# Tuning a helical minibinder against RsfS

The starting design is a 66-residue helical minibinder modelled against the ribosomal silencing factor RsfS from Lachnospiraceae.

Target sequence: MEEARLMIETAYKALTDKKASEVTVIDIHDVSTIADYFIITNGENSPHVHALVENVQEQMYKAGFACKSVEGFRSANWVLLDYGDIVVNVFSKEDRRFYDLERIWRDGKVISDLSEL

Starting binder sequence: RLILRVLIELAFRAKGSYEYLIKLKDLFDPVVEDMFESGEISEEDIEMIDYLSEKFEEYIEEFENQ

This is the structural model for those sequences.
């Protein structure tokens, strides 16, 4: 729990520092075995998506959190960063709307304020 | 690979439009191909991939036969 909180805070800050759009955190541990939390955001274009992903990777690495895998980096349409307890999803704007993970996992708990962790 | 679990859960939860399922399949297949090429795949992974591939094809076939 405390490690997951630090992971979320680190990733969230990395995204907001690079001007990510509407960063959403969902607690899914009661409704999925995939992870405990999804973090969902988008960039405005491919270079922005890449910048968001690279900063998350950099700040998480500096904080001591290993990335298990990265999917989709080249296309920048949906980049998935697997950190075990949390999964960071950085989409293009169009693909965020299309895949609509926020709606699909709406039975999870949206974290409105990181202090709720 | 965690992405496969995400894609399958999306497919089941979305109860999907054909377009949605096709886009998920288009993401799923290359990941599976990459796993085989990497050589780090267990028998359990193979069984899971086979099962899930059949599920995608069943969903897609249902719409194509409409």
């Amino acid at each position: 729990m405390e490690e997951a909180r630090l992971m979320i805070e680190t990733a969230y800050k990395a995204l907001t520092d690079k001007k990510a759009s509407e960063v959403t955190v969902i607690d899914i541990h009661d409704v999925s075995t995939i992870a405990d939390y999804f973090i969902i955001t988008n960039g405005e274009n491919s270079p922005h998506v890449h910048a968001l992903v690279e900063n998350v990777q950099e700040q998480m690495y500096k904080a001591g959190f290993a990335c298990k895998s990265v999917e989709g980096f080249r296309s920048a349409n949906w980049v998935l960063l697997d950190y075990g307890d949390i999964v960071v999803n950085v989409f293009s704007k169009e693909d965020r709307r299309f895949y609509d993970l926020e709606r699909i996992w709406r039975d999870g708990k949206v974290i409105s304020d990181l202090s709720e962790l | 690979r965690l992405i496969l679990r995400v894609l399958i859960e999306l497919a089941f939860r979305a109860k999907g439009s054909y377009e949605y399922l096709i886009k998920l399949k288009d993401l799923f297949d290359p990941v599976v191909e990459d796993m085989f090429e990497s050589g780090e795949i267990s028998e359990e992974d193979i069984e899971m991939i086979d099962y899930l591939s059949e599920k995608f094809e069943e969903y897609i076939e249902e719409f194509e036969n409409q």

The binder meets the target with its first two helices. On helix 1, Leu2, Ile3, Val6, Leu7 and Leu10 cover a hydrophobic surface that includes target Ile34, Trp78, Leu80, Ile104 and Trp105. Polar contacts border this patch: binder Arg1 and Arg13 form salt bridges with target Glu71 and Asp107, respectively, and binder Glu9 hydrogen bonds to target Ser32 and Trp105. Helix 2 lies mainly against target Phe98 and Tyr99.

All structures and effects of substitutions described here are inferred from computation rather than measured. Each variant is made from, and compared with, the best design so far, called the parent sequence.

## Variant 1: P30K

P30K is predicted to be neutral. Neither proline nor lysine makes a lasting target contact from this helix 2 position, and the starting design remains the parent sequence.

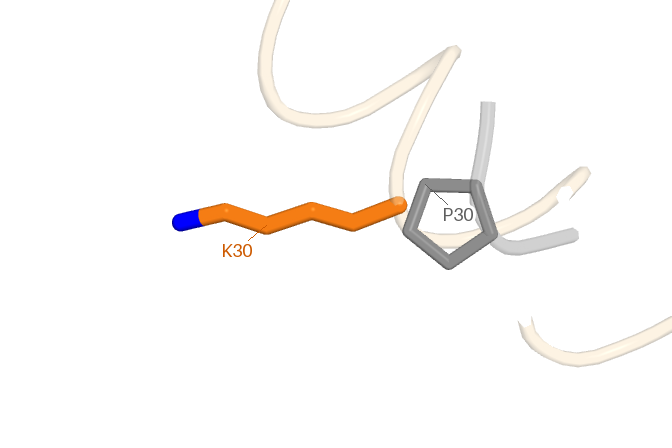
P30K, with the old side chain gray and the new one orange; target residues, blue in other close-ups, are too distant to appear. Only one of the repeated predictions is pictured each time, with dashes for its possible hydrogen bonds; a bond that most other predictions lack is treated as absent in the text.

## Variant 2: D26H

With D26H, predicted binding is greatly improved. Asp26 on helix 2 has no stable partner, whereas His26 hydrogen bonds through its backbone to target Ser75. Helix 1 also gains contacts, Ile3 with target Glu71 and Phe73, and Arg5 with the backbone of target Ile34. Since the bond to Ser75 does not use the histidine ring, the benefit may come from a subtly different seating of the binder. D26H is carried forward.

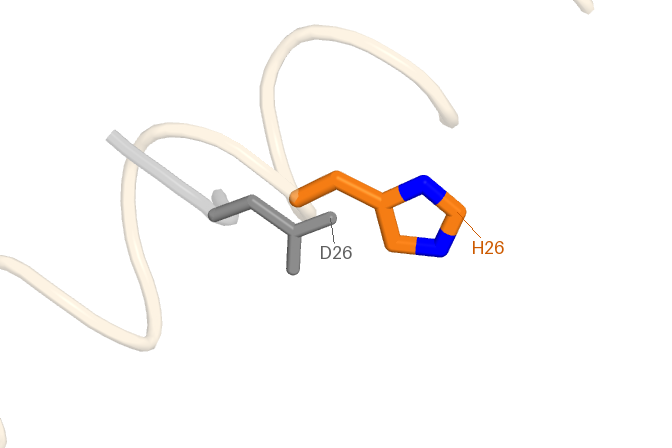
D26H, with no target residue near enough to be drawn.

## Variant 3: R13K/Y20D

The pair R13K/Y20D is predicted to be strongly deleterious. On helix 1, Lys13 keeps the salt bridge to target Asp107 but loses arginine's hydrogen bond to the backbone of target Ile104. On helix 2, Asp20 trades tyrosine's contacts with target Tyr99 and Ile104 for a salt bridge to target Arg103. In this background, the new charge pair apparently cannot repay those losses.

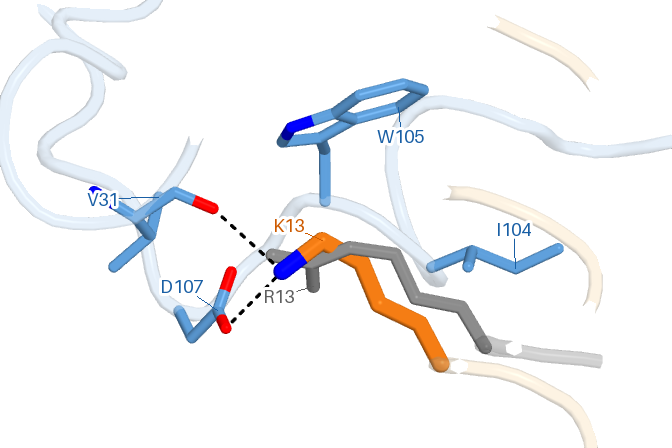
R13K beside target Val31, Ile104, Trp105 and Asp107.

## Variant 4: L2N/L10Y/Y20M

L2N/L10Y/Y20M sharply reduces predicted binding. Polar Asn2 gives up leucine's packing against target Leu80 and Val87, and Met20 cannot make tyrosine's hydrogen bond to the backbone of target Tyr99. The larger Tyr10 reaches target Phe38 and Asn89, but the binder shifts. Lost hydrophobic contact and crowding at position 10 are both plausible causes.

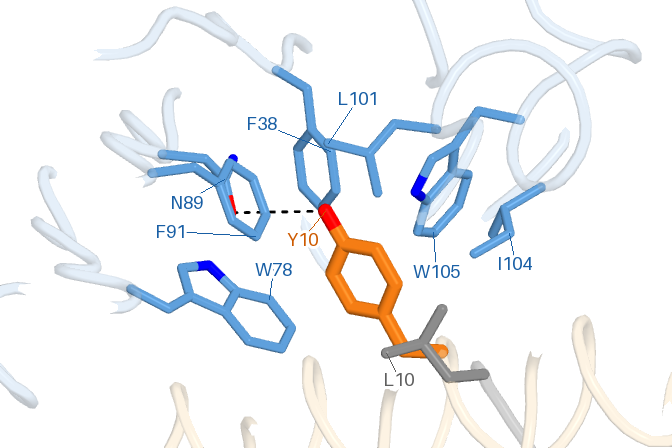
L10Y among target residues including Phe38, Trp78, Asn89 and Trp105.

## Variant 5: G16D

G16D is predicted to be highly deleterious. Neither residue holds a target contact, so direct interactions do not explain the result. Position 16 lies in the loop between helices 1 and 2, where glycine may permit a backbone conformation that aspartate adopts less easily.

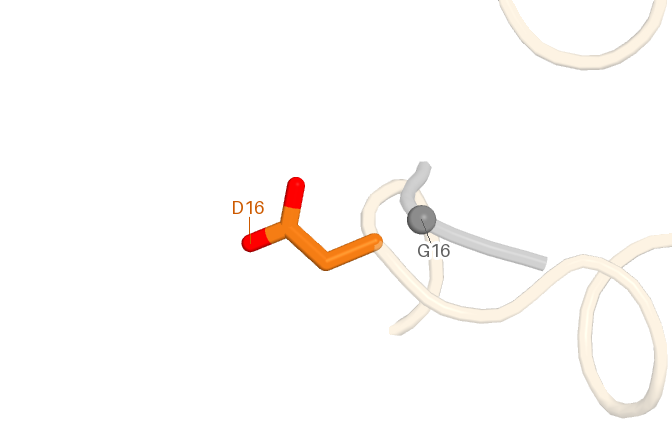
G16D, with no target residue within drawing distance.

## Variant 6: L10I/Y20L

For L10I/Y20L, predicted binding is much reduced. Ile10 keeps target Trp105 and gains Leu101, but loses Trp78 and Ile104. Leu20 only grazes the target, forfeiting tyrosine's packing and backbone hydrogen bond. Both new side chains are hydrophobic, which suggests that hydrophobicity alone is not enough at these sites.

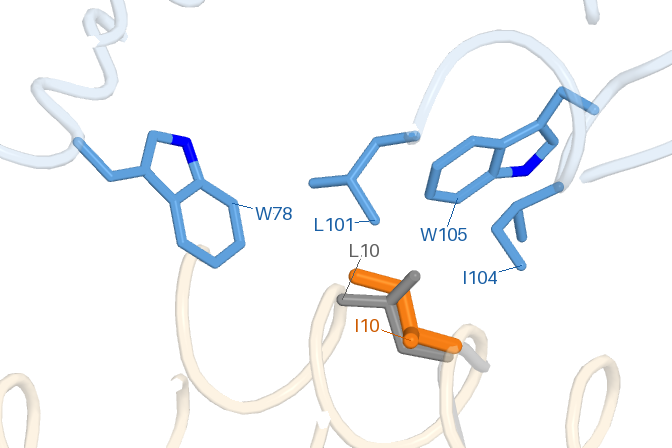
L10I with target Trp78, Leu101, Ile104 and Trp105.

## Variant 7: E9D/H26F/L27M

E9D/H26F/L27M reduces predicted binding by a wide margin. Asp9, a methylene shorter than glutamate, no longer hydrogen bonds to target Ser32 and Trp105. Phe26 loses the backbone bond to target Ser75, while Met27 exchanges target Phe73 for Leu101. The shortened reach at position 9 is a likely contributor, though it is not isolated here.

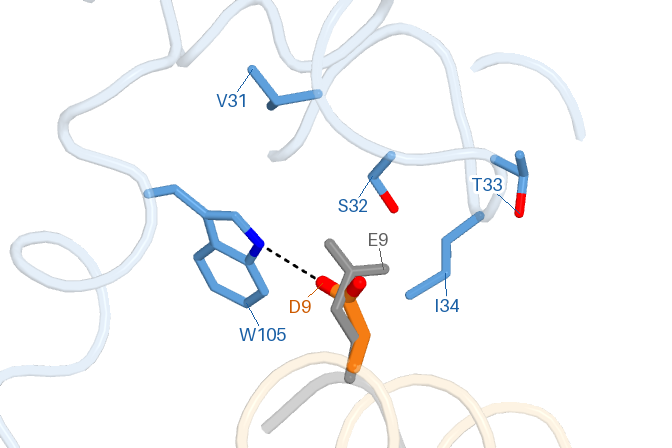
E9D next to target Ser32, Thr33, Ile34 and Trp105.

## Variant 8: R5K/Y20D/Q66N

The combination R5K/Y20D/Q66N is predicted to be strongly deleterious. Lys5 preserves arginine's charge but not its hydrogen bonds to the backbone of target Thr33 and Ile34. The binder moves, and Asp20 merely brushes target Ile104, with no salt bridge to offset the missing tyrosine. The binder's terminal residue 66 has no regular partner in either form.

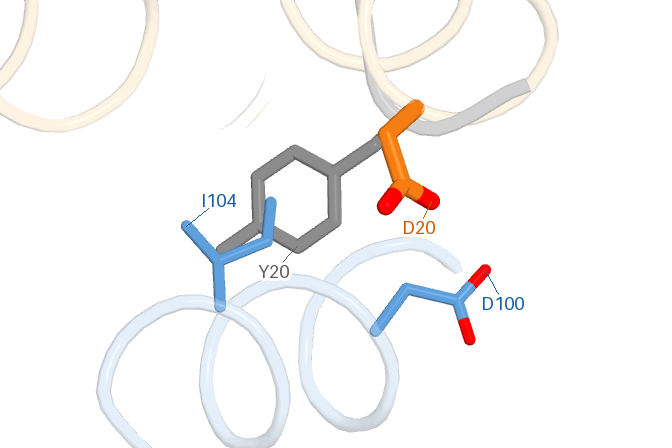
Y20D near target Asp100 and Ile104, with the old binder superimposed on the new pose.

## Variant 9: I3Y/K23T

With I3Y/K23T, predicted binding is severely reduced. In the parent sequence, Ile3 rests against target Glu71 and Phe73, and Lys23 on helix 2 against target Phe98. The variant cannot be placed reliably, so its contacts are unknown. Enlarging one side chain and shortening the other may disturb both helices at once.

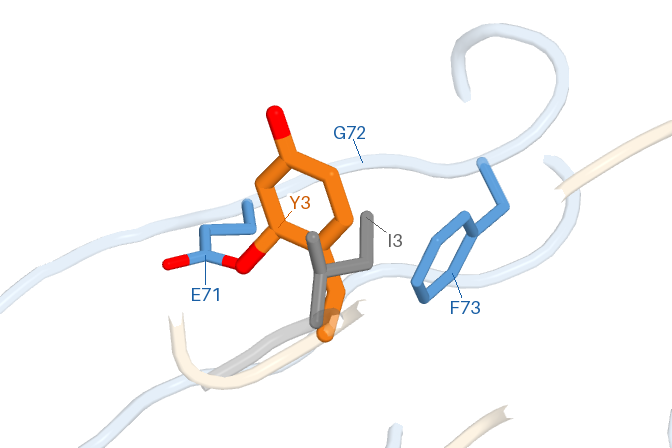
I3Y with target Glu71, Gly72 and Phe73.

## Variant 10: R5W/R13F/L27T

R5W/R13F/L27T is predicted to be very deleterious, and no trustworthy binding arrangement emerges. Aromatic rings replace the arginines that bond to the target backbone and, at position 13, pair with target Asp107. Small, polar threonine replaces a leucine lying against target Phe73, Trp78 and Tyr99. Any of these changes could be responsible.

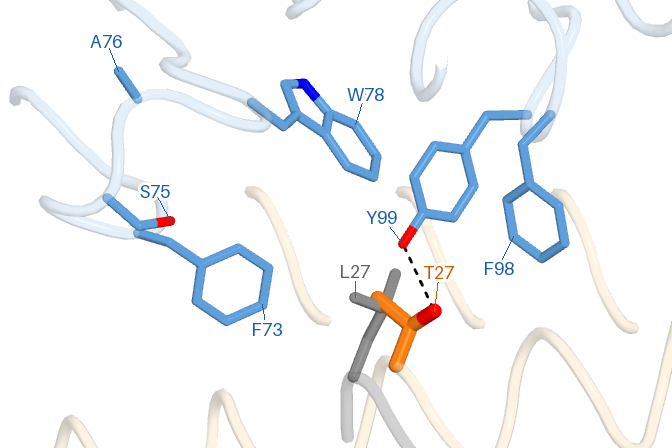
L27T among target residues including Phe73, Trp78, Phe98 and Tyr99.

## Variant 11: L2M/L7M/E9M

The helix 1 substitutions L2M/L7M/E9M greatly reduce predicted binding. As the binder shifts, Met2 still finds target Leu80, and position 7 moves from target Phe73 to Trp78. Met9 stays beside target Ser32 but lacks glutamate's hydrogen bonds. As in variant 7, losing these bonds accompanies a large drop, although other substitutions may share the blame.

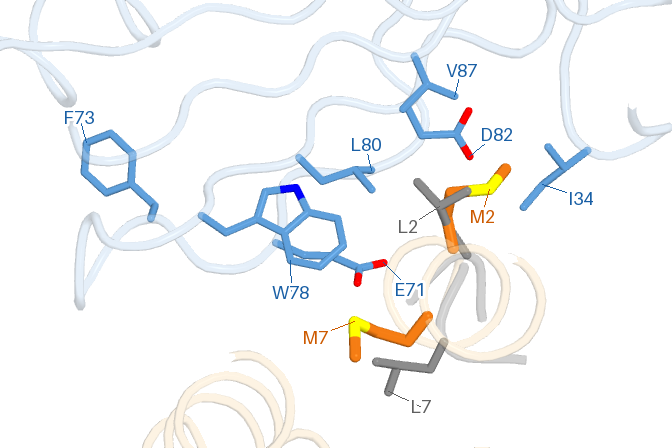
L2M/L7M with target residues including Ile34, Phe73, Trp78 and Leu80.

## Variant 12: R1S/L10A/P30K

R1S/L10A/P30K is predicted to be beneficial. At the binder's N terminus, Ser1 replaces the salt bridge to target Glu71 with a hydrogen bond. Ala10 retains only target Ile104 among leucine's partners, but its small size may let helix 1 settle differently: binder Ile3 leaves target Phe73 for Trp78 and Leu80.

Where Pro30 scarcely reaches target Arg74, Lys30 lies against target Asn77 and forms a salt bridge with Asp95. P30K is neutral in variant 1, so any contribution here probably depends on His26 or the accompanying substitutions. All three enter the parent sequence.

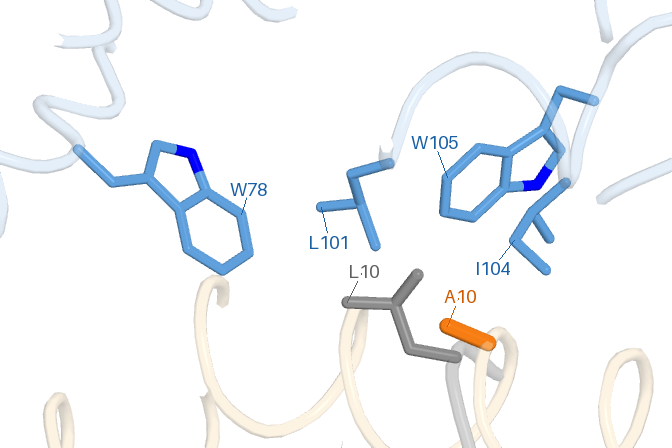
L10A facing target Trp78, Leu101, Ile104 and Trp105.

## Variant 13: R13K/Y20D

When R13K/Y20D is made in this parent sequence, predicted binding is improved. Arg13 here already lacks the bond to the backbone of target Ile104, so Lys13 preserves its contacts and adds packing against target Trp105. Asp20 gives up tyrosine's packing and its bonds to the backbone of target Tyr99 and Asp100, and again pairs with target Arg103. Binder Glu9 gains hydrogen bonds to target Thr33.

The reversal from variant 3 shows that the same substitutions can act differently in another background, perhaps here because Ala10 alters the local fit. Both are kept.

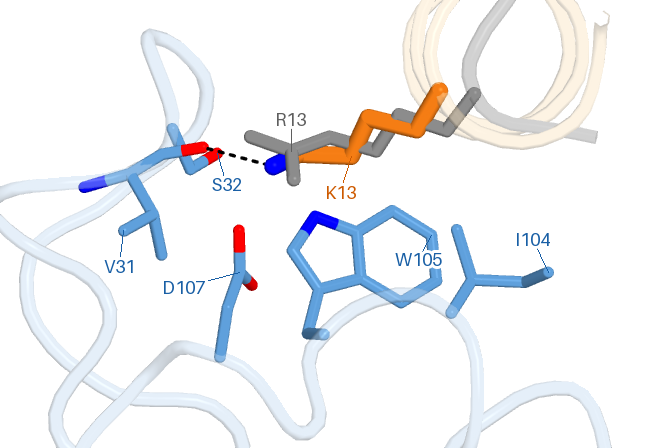
R13K with target Val31, Ser32, Ile104, Trp105 and Asp107.

## Variant 14: A10F

A10F is predicted to be strongly deleterious. Alanine touches target Trp105, while phenylalanine also reaches Trp78, Leu101 and Ile104. However, binder Val6 loses its packing against target Trp105, and binder Glu9 its hydrogen bond to that residue. This single substitution suggests that bulk at position 10 gains contacts at its neighbors' expense.

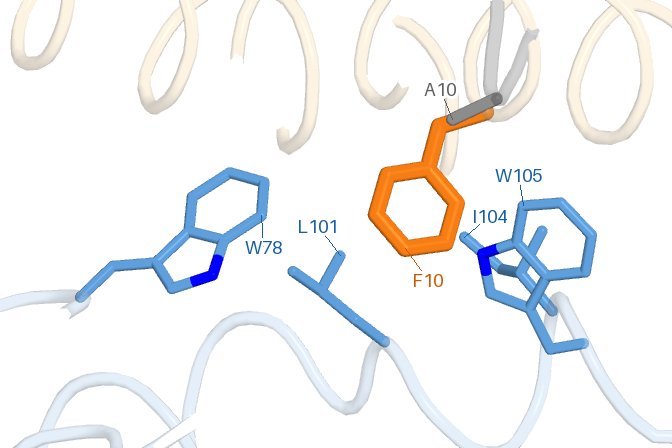
A10F amid target Trp78, Leu101, Ile104 and Trp105.

## Variant 15: A11L/S17N/E19D

A11L/S17N/E19D leaves predicted binding essentially unchanged. These positions, in helix 1, the following loop and helix 2, make no persistent target contact before or after substitution. The parent sequence is retained.

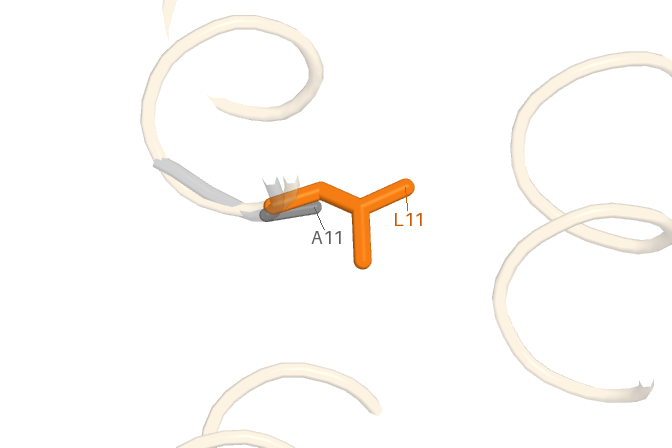
A11L, with no target residue close enough to show.

## Variant 16: L2F/R5P/L27R

With L2F/R5P/L27R, predicted binding is steeply reduced. Phe2 exchanges target Ile34 for Val87. Pro5 nearly loses arginine's contact with target Ile34 and, lacking a backbone amide hydrogen, may distort helix 1. Arg27 loses target Leu101 and brings a charge onto the aromatic surface of target Trp78 and Tyr99. The individual costs cannot be separated.

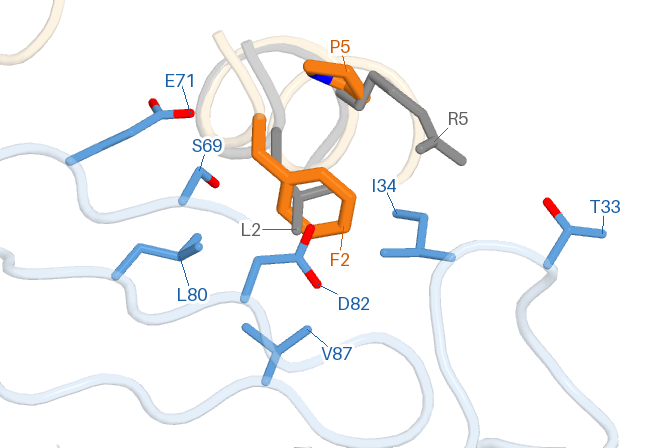
L2F/R5P with target residues including Ile34, Glu71, Leu80 and Val87.

## Variant 17: I8E/S17N/F63A

I8E/S17N/F63A is predicted to be beneficial. None of these positions, in helix 1, the loop and helix 3, steadily touches the target in either form. A close approach between the positive charges of binder Lys23 and target Arg103 disappears, but it also does so in neutral variant 15, which shares S17N. The contacts therefore leave the gain unexplained. All three substitutions are retained.

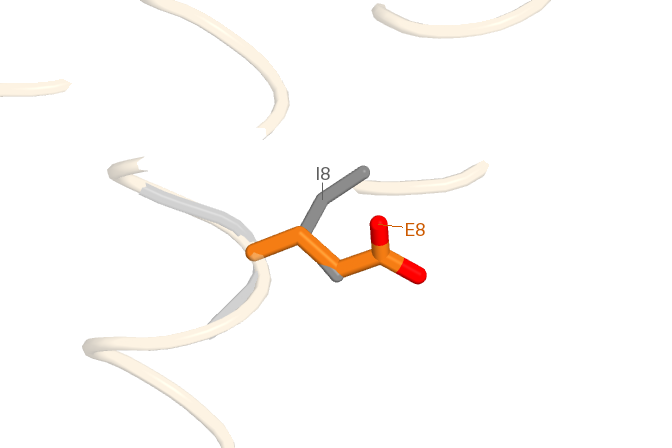
I8E, with no target residue in drawing range.

## The resulting design: R1S/I8E/L10A/R13K/S17N/Y20D/D26H/P30K/F63A

Variant 17 is the best design overall, with a confidently modelled interface and predicted binding greatly improved over the start.

Final binder sequence: SLILRVLEEAAFKAKGNYEDLIKLKHLFDKVVEDMFESGEISEEDIEMIDYLSEKFEEYIEEAENQ

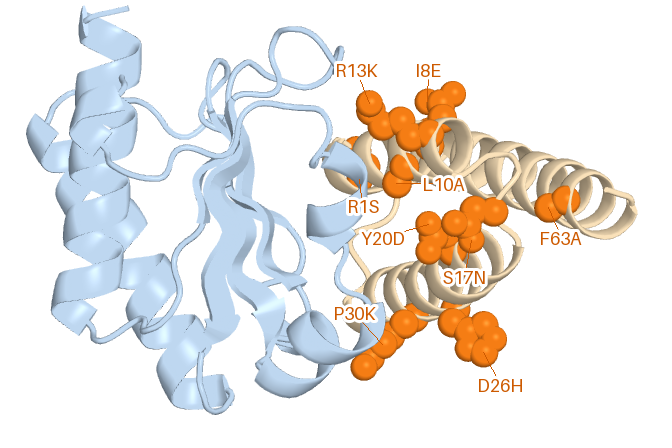
The whole final complex, with the target pale blue, the binder pale orange and side chains that differ from the start as orange spheres.

## What RsfS wants from a binder

The predictions favor a hydrophobic center of moderately sized aliphatic side chains. Binder Leu2, Ile3, Val6 and Leu7 cover target Ile34, Phe38, Trp78 and Leu80, while binder Leu27 meets target Trp78, Tyr99 and Leu101. At position 10, opposite target Ile104 and Trp105, small alanine is strongly preferred to phenylalanine.

Around that center, they favor polar side chains of suitable reach and charge: Glu9 for target Ser32, Thr33 and Trp105, a basic residue at position 13 for target Asp107, and, in the right background, Asp20 for target Arg103 and Lys30 for target Asp95. Histidine at position 26, which ends up against target Tyr99, provides the only gain traceable to a single substitution.

The predictions argue most directly against an aromatic ring at position 10 and aspartate in place of loop Gly16. Less certainly, because the substitutions come in groups, they disfavor shortening Glu9 or removing its charge, enlarging Ile3, placing proline in helix 1, and putting polar or charged side chains at positions 2 and 27.